User: The target is an anti-sigma factor antagonist from the Terrabacteria group, possibly just one domain of it, and the binder is a nanobody.

Target: MAPISVTLARRDPPAAVVALVGEHDAYSSERLENELTVLLEEGLRIVVDLRDATFIDSTTLGVLLGARQRAEQAGLGFALVLPKDEYAQVHQILELTQLGRAFASFSSLDDGLRAARAGQAARRPSKAA

Starting nanobody: QVQLQESGGGLVQAGGSLRLSCVASGRTSSNWFMVWFRQAPGKERKFVAAILLDFADYAESVKGRFTISRDNAKNTVHLQMNSLKPEDTAVYYCHSVDSSGVDHYWGKGTQVTVSS

Computed backbone of the complex, before any changes:
């Protein structure tokens, strides 16, 4: 069972918080993709709240990467909120794959909302060494 | 167990091109995270490019010049490097991570040297 909940934050510019609870993989990824697609088509900034996600896999990350790319192309924001526990599986897979670099990531919902509303869709790149 | 072997490195003049390959052998059915890193002499290893399914991401310093791609039939990931600069000189490593992040593997690296 993999709950996905959507909460609208109706301040200007409007945003949506998409919370993933529990384990997310290929069986839940189609619903996640559909939810994100609808929200982006409505022009919403997106915060994906992973604080209560206990497991995400490559299929889930693929959906998130696709949505982040579409948000960036549309000038919309896309942020992740990550678990406080740095040893959570979500942190480990992002670190090992280096795909955390593709996202603007935060430890609090308020920071994620602020970034998404500002139109931030990717982690700020560092200069080449 | 998966084994990774990089190839395609060498010496090239600035402005030139190289194509790196990373061939995976062994069981790879669950593994679609492929990442290129590079390490210059005296520096820490740095991210270059990653590919997951059809999605690719790049370090800012290589965007527009490098392209990562994969050939599923050959279990191979490529890094096409164009408009090479002396700053691209490094040992290039491929890194494979399985879908859950439990198993991951490093190649031995291939040297790229860009002369001015």
């Amino acid at each position: 069972m993999a709950p996905i909940s959507v909460t609208l934050a109706r301040r200007d510019p409007p945003a949506a918080v998409v919370a993933l609870v529990g384990e997310h993989d290929a069986y839940s990824s189609e619903r996640l993709e559909n939810e994100l697609t609808v929200l982006l088509e409505e022009g919403l900034r997106i915060v994906v709240d992973l604080r209560d996600a206990t497991f995400i896999d490559s299929t889930t990350l693929g959906v998130l990467l696709g949505a982040r790319q579409r948000a960036e192309q549309a000038g919309l924001g896309f942020a992740l909120v990550l678990p406080k526990d740095e040893y959570a599986q979500v942190h480990q897979i992002l670190e090992l794959t280096q795909l955390g670099r593709a996202f603007a990531s935060f430890s609090s919902l308020d920071d994620g909302l602020r970034a998404a509303r500002a139109g931030q869709a990717a982690r700020r790149p560092s200069k080449a060494a | 167990q998966v084994q990774l072997q990089e190839s395609g490195g060498g010496l090239v003049q600035a402005g030139g091109s190289l194509r790196l390959s990373c061939v995976a052998s062994g069981r790879t059915s669950s593994n679609w995270f492929m990442v290129w890193f590079r390490q210059a002499p005296g520096k820490e290893r740095k991210f270059v490019a990653a590919i997951l399914l059809d999605f690719a991401d790049y370090a800012e310093s290589v965007k527009g010049r490098f392209t990562i791609s994969r050939d599923n039939a050959k279990n191979t990931v490529h890094l096409q490097m164009n408009s090479l600069k002396p700053e691209d000189t490094a040992v290039y490593y491929c890194h494979s991570v399985d879908s859950s992040g439990v198993d991951h593997y490093w190649g031995k690296g291939t040297q790229v040297t860009v002369s001015s």

Where is the site?

Model: It is a mostly helical surface, where the target's L61, L65, I93, L96 and L99 lie among polar residues such as S58, T97, Q98 and R101. Numbering runs sequentially along each chain, without an antibody scheme. Nothing here comes from an assay: the structures and all effects on binding are a model's predictions.

User: What does F55H, in the nanobody's CDR2, do?

Model: Predicted affinity is far lower. The binder's F55 rests against the target's L65 and G66, whereas the histidine variant cannot be placed reliably. A smaller, more polar ring probably suits that nonpolar patch poorly.

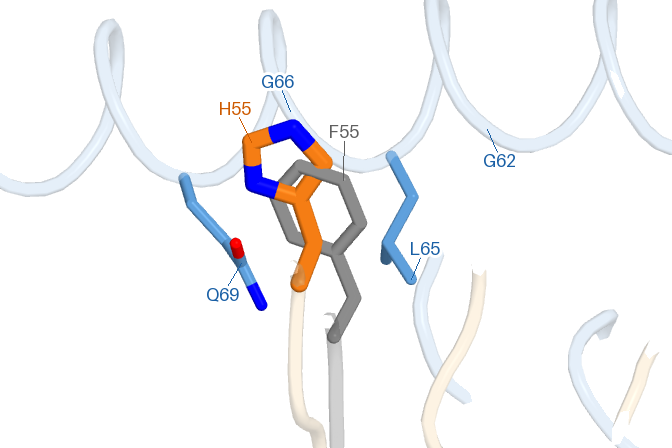
F55H near the target's G62, L65, G66 and Q69, with the old side chain gray, the new one orange and target residues blue. These views use one predicted model apiece and draw its polar contacts as dashes; the discussion ignores those that don't recur across predictions.

User: And A50L, also in CDR2?

Model: Computed binding goes down sharply. The alanine only grazes the target's T97 and L99, and leucine leaves the pose uncertain. There may be too little room for a larger side chain.

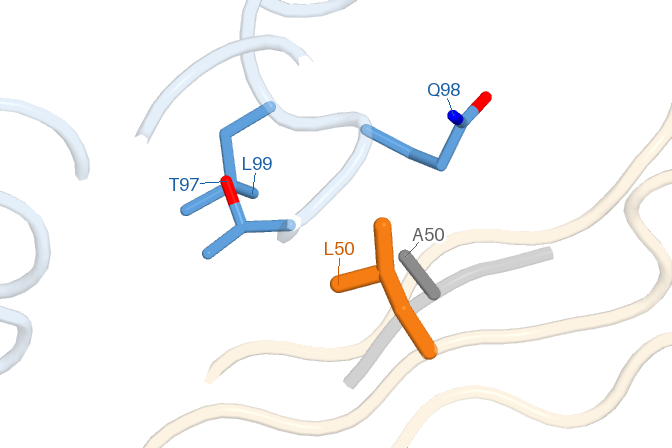
A50L beside the target's T97, Q98 and L99.

User: How does S99D fare in CDR3?

Model: Predicted affinity is lower. The binder's S99 makes a backbone-to-backbone hydrogen bond with the target's S58. Aspartate gives no dependable pose, though repulsion from the target's nearby D57 is a plausible cause.

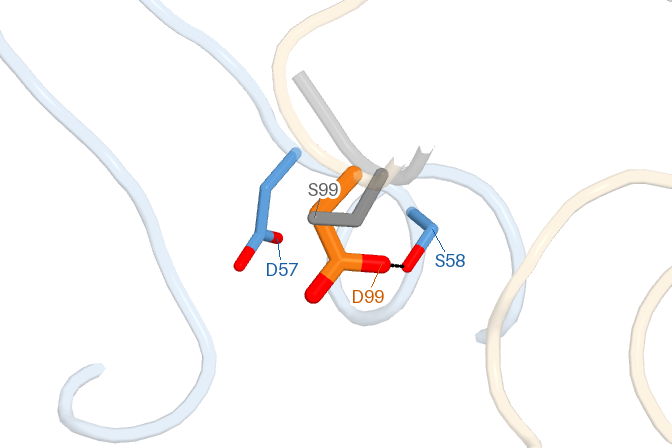
S99D with the target's D57 and S58.

User: What about V35L, in CDR1?

Model: Computed binding goes up, making this the current lead. Both valine and leucine touch the target's T97 and Q98. With the partners unchanged, I infer that leucine's extra reach fills the space more snugly.

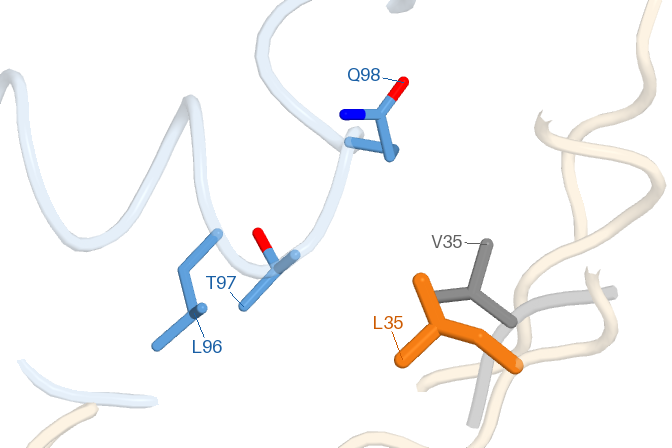
V35L next to the target's L96, T97 and Q98.

User: With that carried forward, what does L35F do?

Model: It brings a large drop in predicted affinity. Phenylalanine keeps the target's T97 but loses Q98, and the binder's V97 also parts from T97. The rigid ring seems too bulky here.

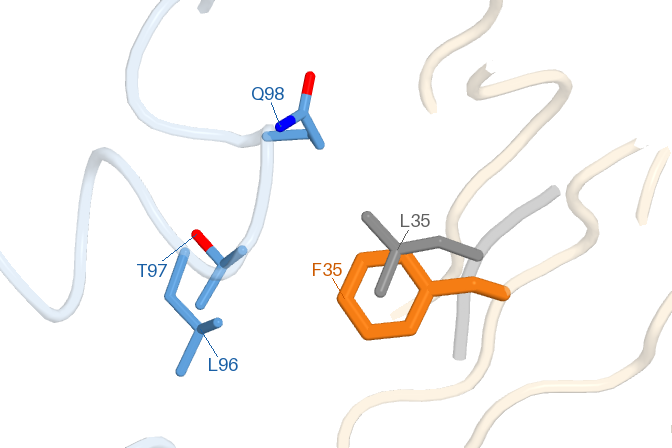
L35F alongside the target's L96, T97 and Q98.

User: What happens with A59F in CDR2?

Model: Computed binding is about the same, so the current lead stays. Alanine and phenylalanine each just brush the target's R101, suggesting a peripheral position where the ring finds little to grip.

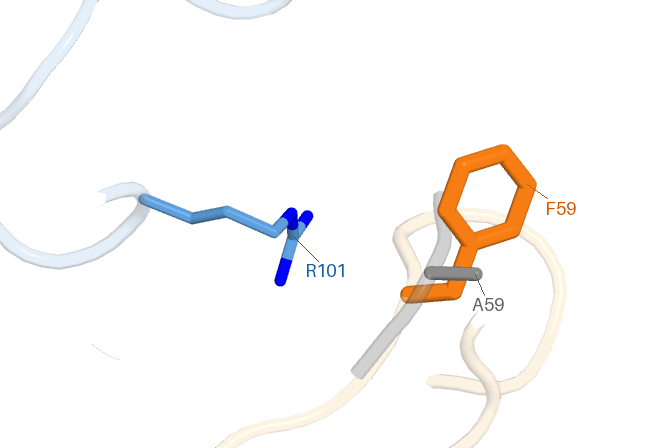
A59F near the target's R101.

User: And V97E, in CDR3?

Model: Predicted affinity is much lower. The binder's valine leans on the target's T97, while the glutamate variant has no trustworthy placement. Burying a charge there, near the target's L96, is probably costly.

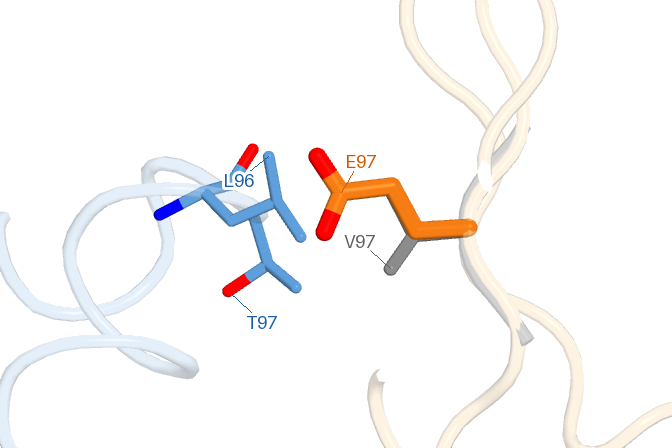
V97E, laid onto the earlier design's pose, with the target's L96 and T97.

User: The next trial is D57E, in the binder's CDR2.

Model: Computed binding goes up greatly, and V35L/D57E becomes the current lead. The aspartate forms a salt bridge with the target's R101; glutamate instead lies against the target's L99, R101 and A102. Its extra methylene may allow broader packing that outweighs losing both the salt bridge and the contact between the binder's V97 and the target's T97.

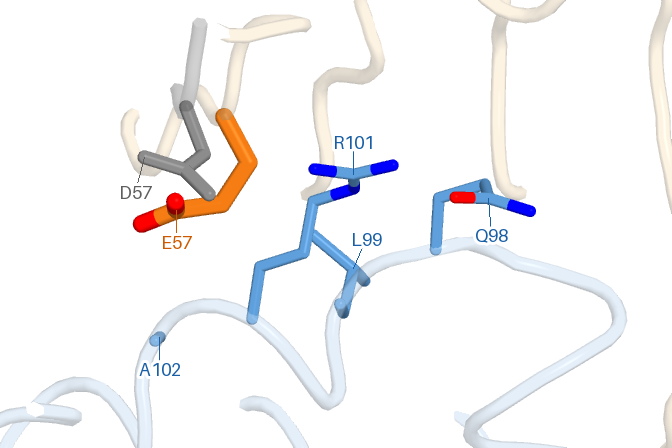
D57E among the target's Q98, L99, R101 and A102.

User: How does L52Y, in the same loop, compare?

Model: Predicted affinity is far lower than the current lead's. The leucine nestles against the target's S58, L61 and L99. With tyrosine the binding mode is unresolved, perhaps because the long ring and its hydroxyl cannot fit that largely nonpolar space.

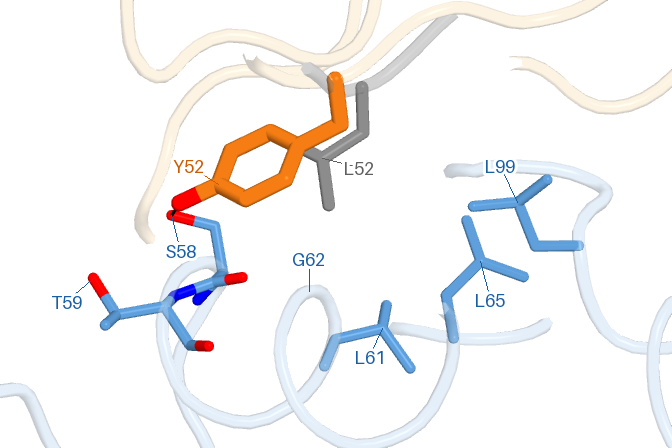
L52Y with the target's S58, T59, L61, G62, L65 and L99.

User: What does F55L do in the binder?

Model: Computed binding goes down. Leucine holds on to the target's L65 but loses G66. Glycine leaves a flat spot on a helix, which a phenyl ring likely covers better than a branched chain.

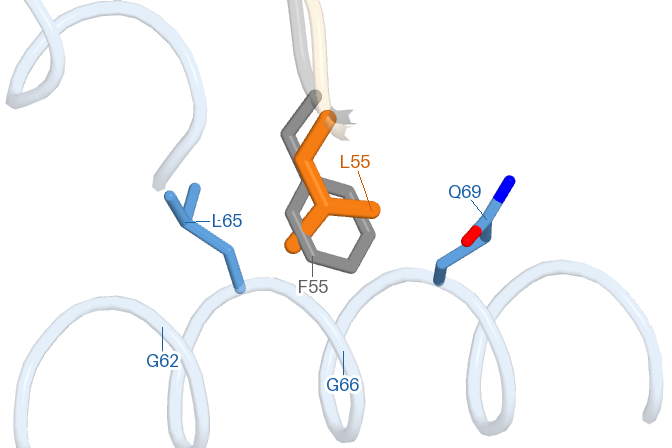
F55L beside the target's G62, L65, G66 and Q69.

User: And L35I?

Model: Predicted affinity is lower with this substitution. Isoleucine keeps the target's T97 but gives up Q98. Since it is leucine's isomer, shape probably matters: like valine, it branches close to the backbone, and both fare worse than leucine.

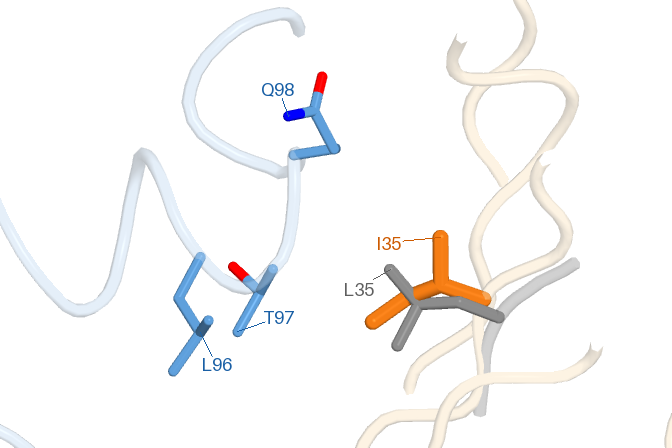
L35I near the target's L96, T97 and Q98.

User: What comes of S99F in CDR3?

Model: Computed binding falls steeply. The ring touches the target's D57, S58, L61, I93 and T97, but the serine's backbone hydrogen bond to S58 disappears. The binder's F33 loses the target's I93, and its S100 loses the target's F55, while its L52 and V102 pick up the target's L65 and Q92, respectively. The ring seems to wedge the interface into a poorer arrangement despite the new contacts.

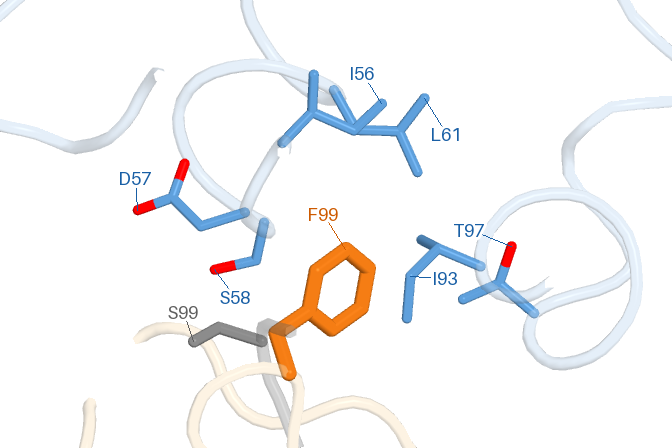
S99F, with the old binder laid onto the new pose, among the target's I56, D57, S58, L61, I93 and T97.

User: How about F55T in the binder?

Model: Predicted affinity is lower. Threonine retains the target's L65 without reaching G66, and the binder's H104 loses the target's L96. As with leucine, the patch seems less well covered, though these contacts don't explain why histidine fares worse still.

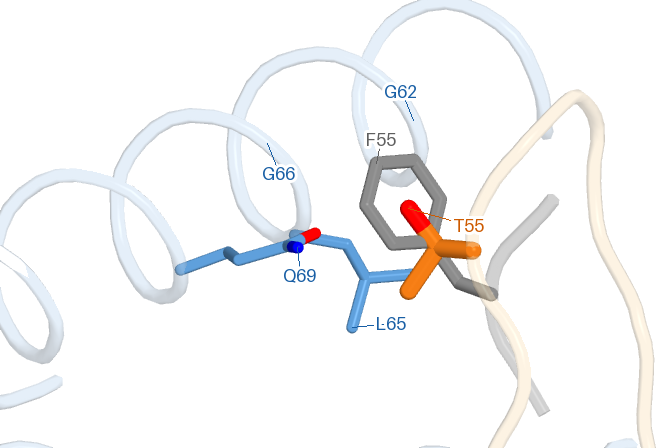
F55T with the target's G62, L65, G66 and Q69.

User: What does F33R do in CDR1?

Model: Computed binding goes down a long way. The phenylalanine sits amid the target's S58, L61, I93, T97 and L99, and the arginine variant cannot be positioned with confidence. That mostly hydrophobic hollow probably offers nothing to offset a buried positive charge.

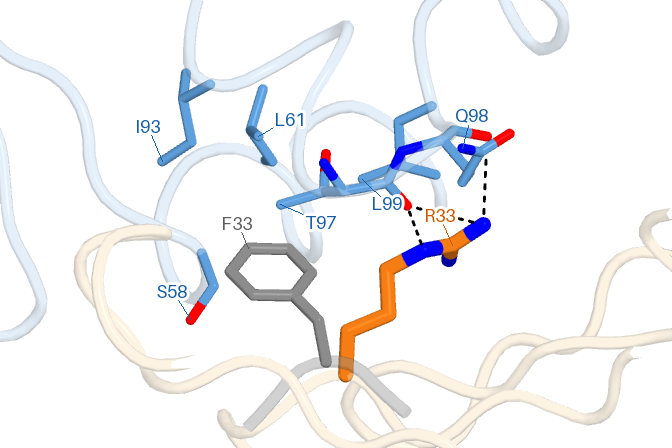
F33R among the target's S58, L61, I93, T97, Q98 and L99.

User: And F33Y?

Model: Predicted affinity is essentially unchanged, and the current lead stands. Tyrosine keeps the ring's partners and adds a hydrogen bond to the backbone of the target's S58, with which the binder's S99 also gains hydrogen bonding. Those gains may merely repay the cost of stripping water from the polar groups.

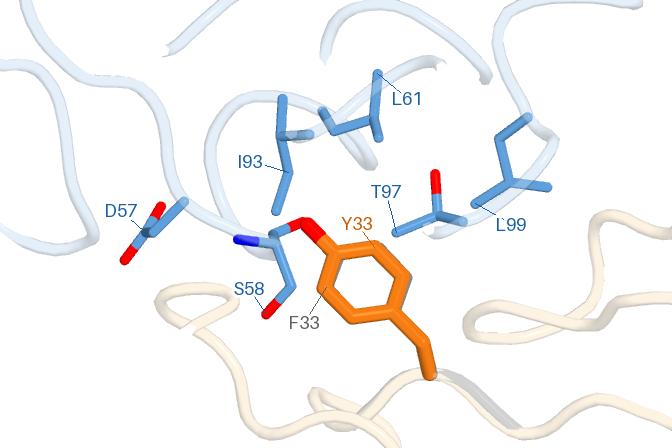
F33Y with the target's D57, S58, L61, I93, T97 and L99.

User: How does A50E fare?

Model: Computed binding goes down. Glutamate presses on the target's L99, which alanine only skims, while the binder's L52 and E57 both lose that leucine. New contacts from the binder's F37 to the target's Q98, and from its F55 to the target's G62, evidently don't compensate. As with A50L, crowding is a likely cause.

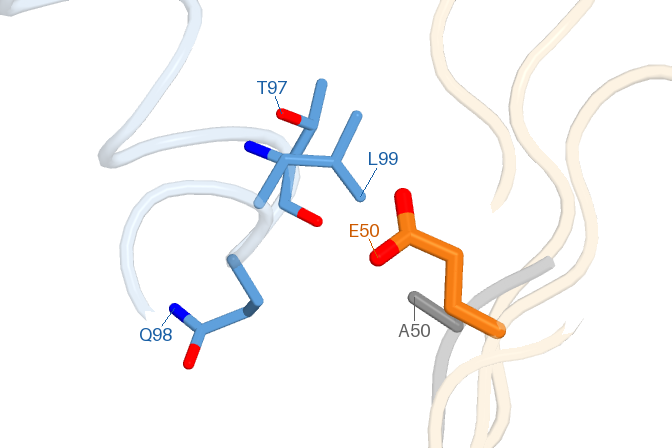
A50E next to the target's T97, Q98 and L99.

User: What about S100T, in CDR3?

Model: Predicted affinity holds about level, so the substitution is not kept. Serine and threonine both touch the target's F55, and the added methyl appears to matter little.

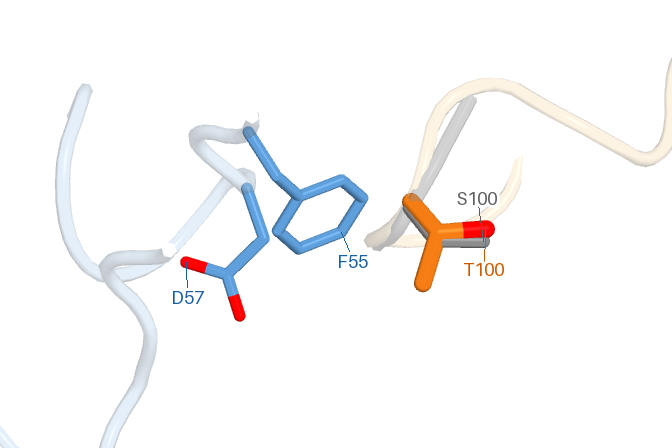
S100T beside the target's F55 and D57.

User: Which design is best overall?

Model: V35L/D57E, whose predicted affinity is far higher than the starting nanobody's and whose interface is modelled with confidence.

Final nanobody: QVQLQESGGGLVQAGGSLRLSCVASGRTSSNWFMLWFRQAPGKERKFVAAILLDFAEYAESVKGRFTISRDNAKNTVHLQMNSLKPEDTAVYYCHSVDSSGVDHYWGKGTQVTVSS

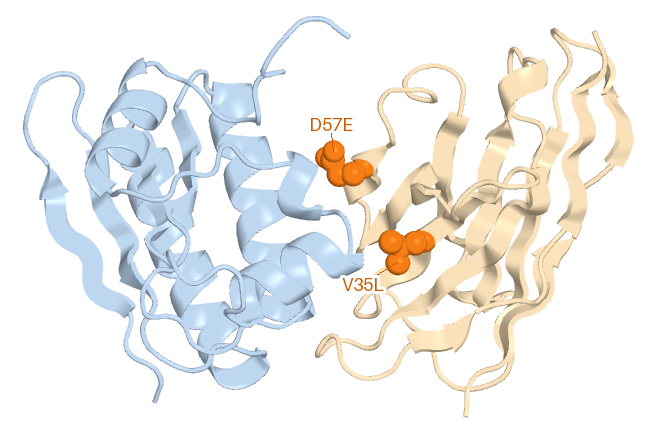
The whole final complex, with the target pale blue, the binder pale orange and the side chains that differ from the start as orange spheres.

User: So what does this target want from a binder?

Model: The predictions favor a closely fitted, mostly hydrophobic face. In the binder, that means phenylalanine or tyrosine at 33, by the target's L61, I93 and L99; leucine at 52 beside it; and phenylalanine at 55 over the target's L65 and G66. Binder position 35 prefers leucine against the target's T97 and Q98, and 57 prefers glutamate along the target's L99, R101 and A102.

They also favor keeping the binder's small A50, its nonpolar V97, and its S99 with the backbone bond to the target's S58. Binder positions 59 and 100 tolerate the substitutions tried. The things to avoid are charge at binder positions 33, 50, 97 and 99, rings at 35, 52 and 99, extra bulk at 50, and smaller side chains at 55. Added contacts alone do not ensure higher predicted affinity, especially when they displace existing ones.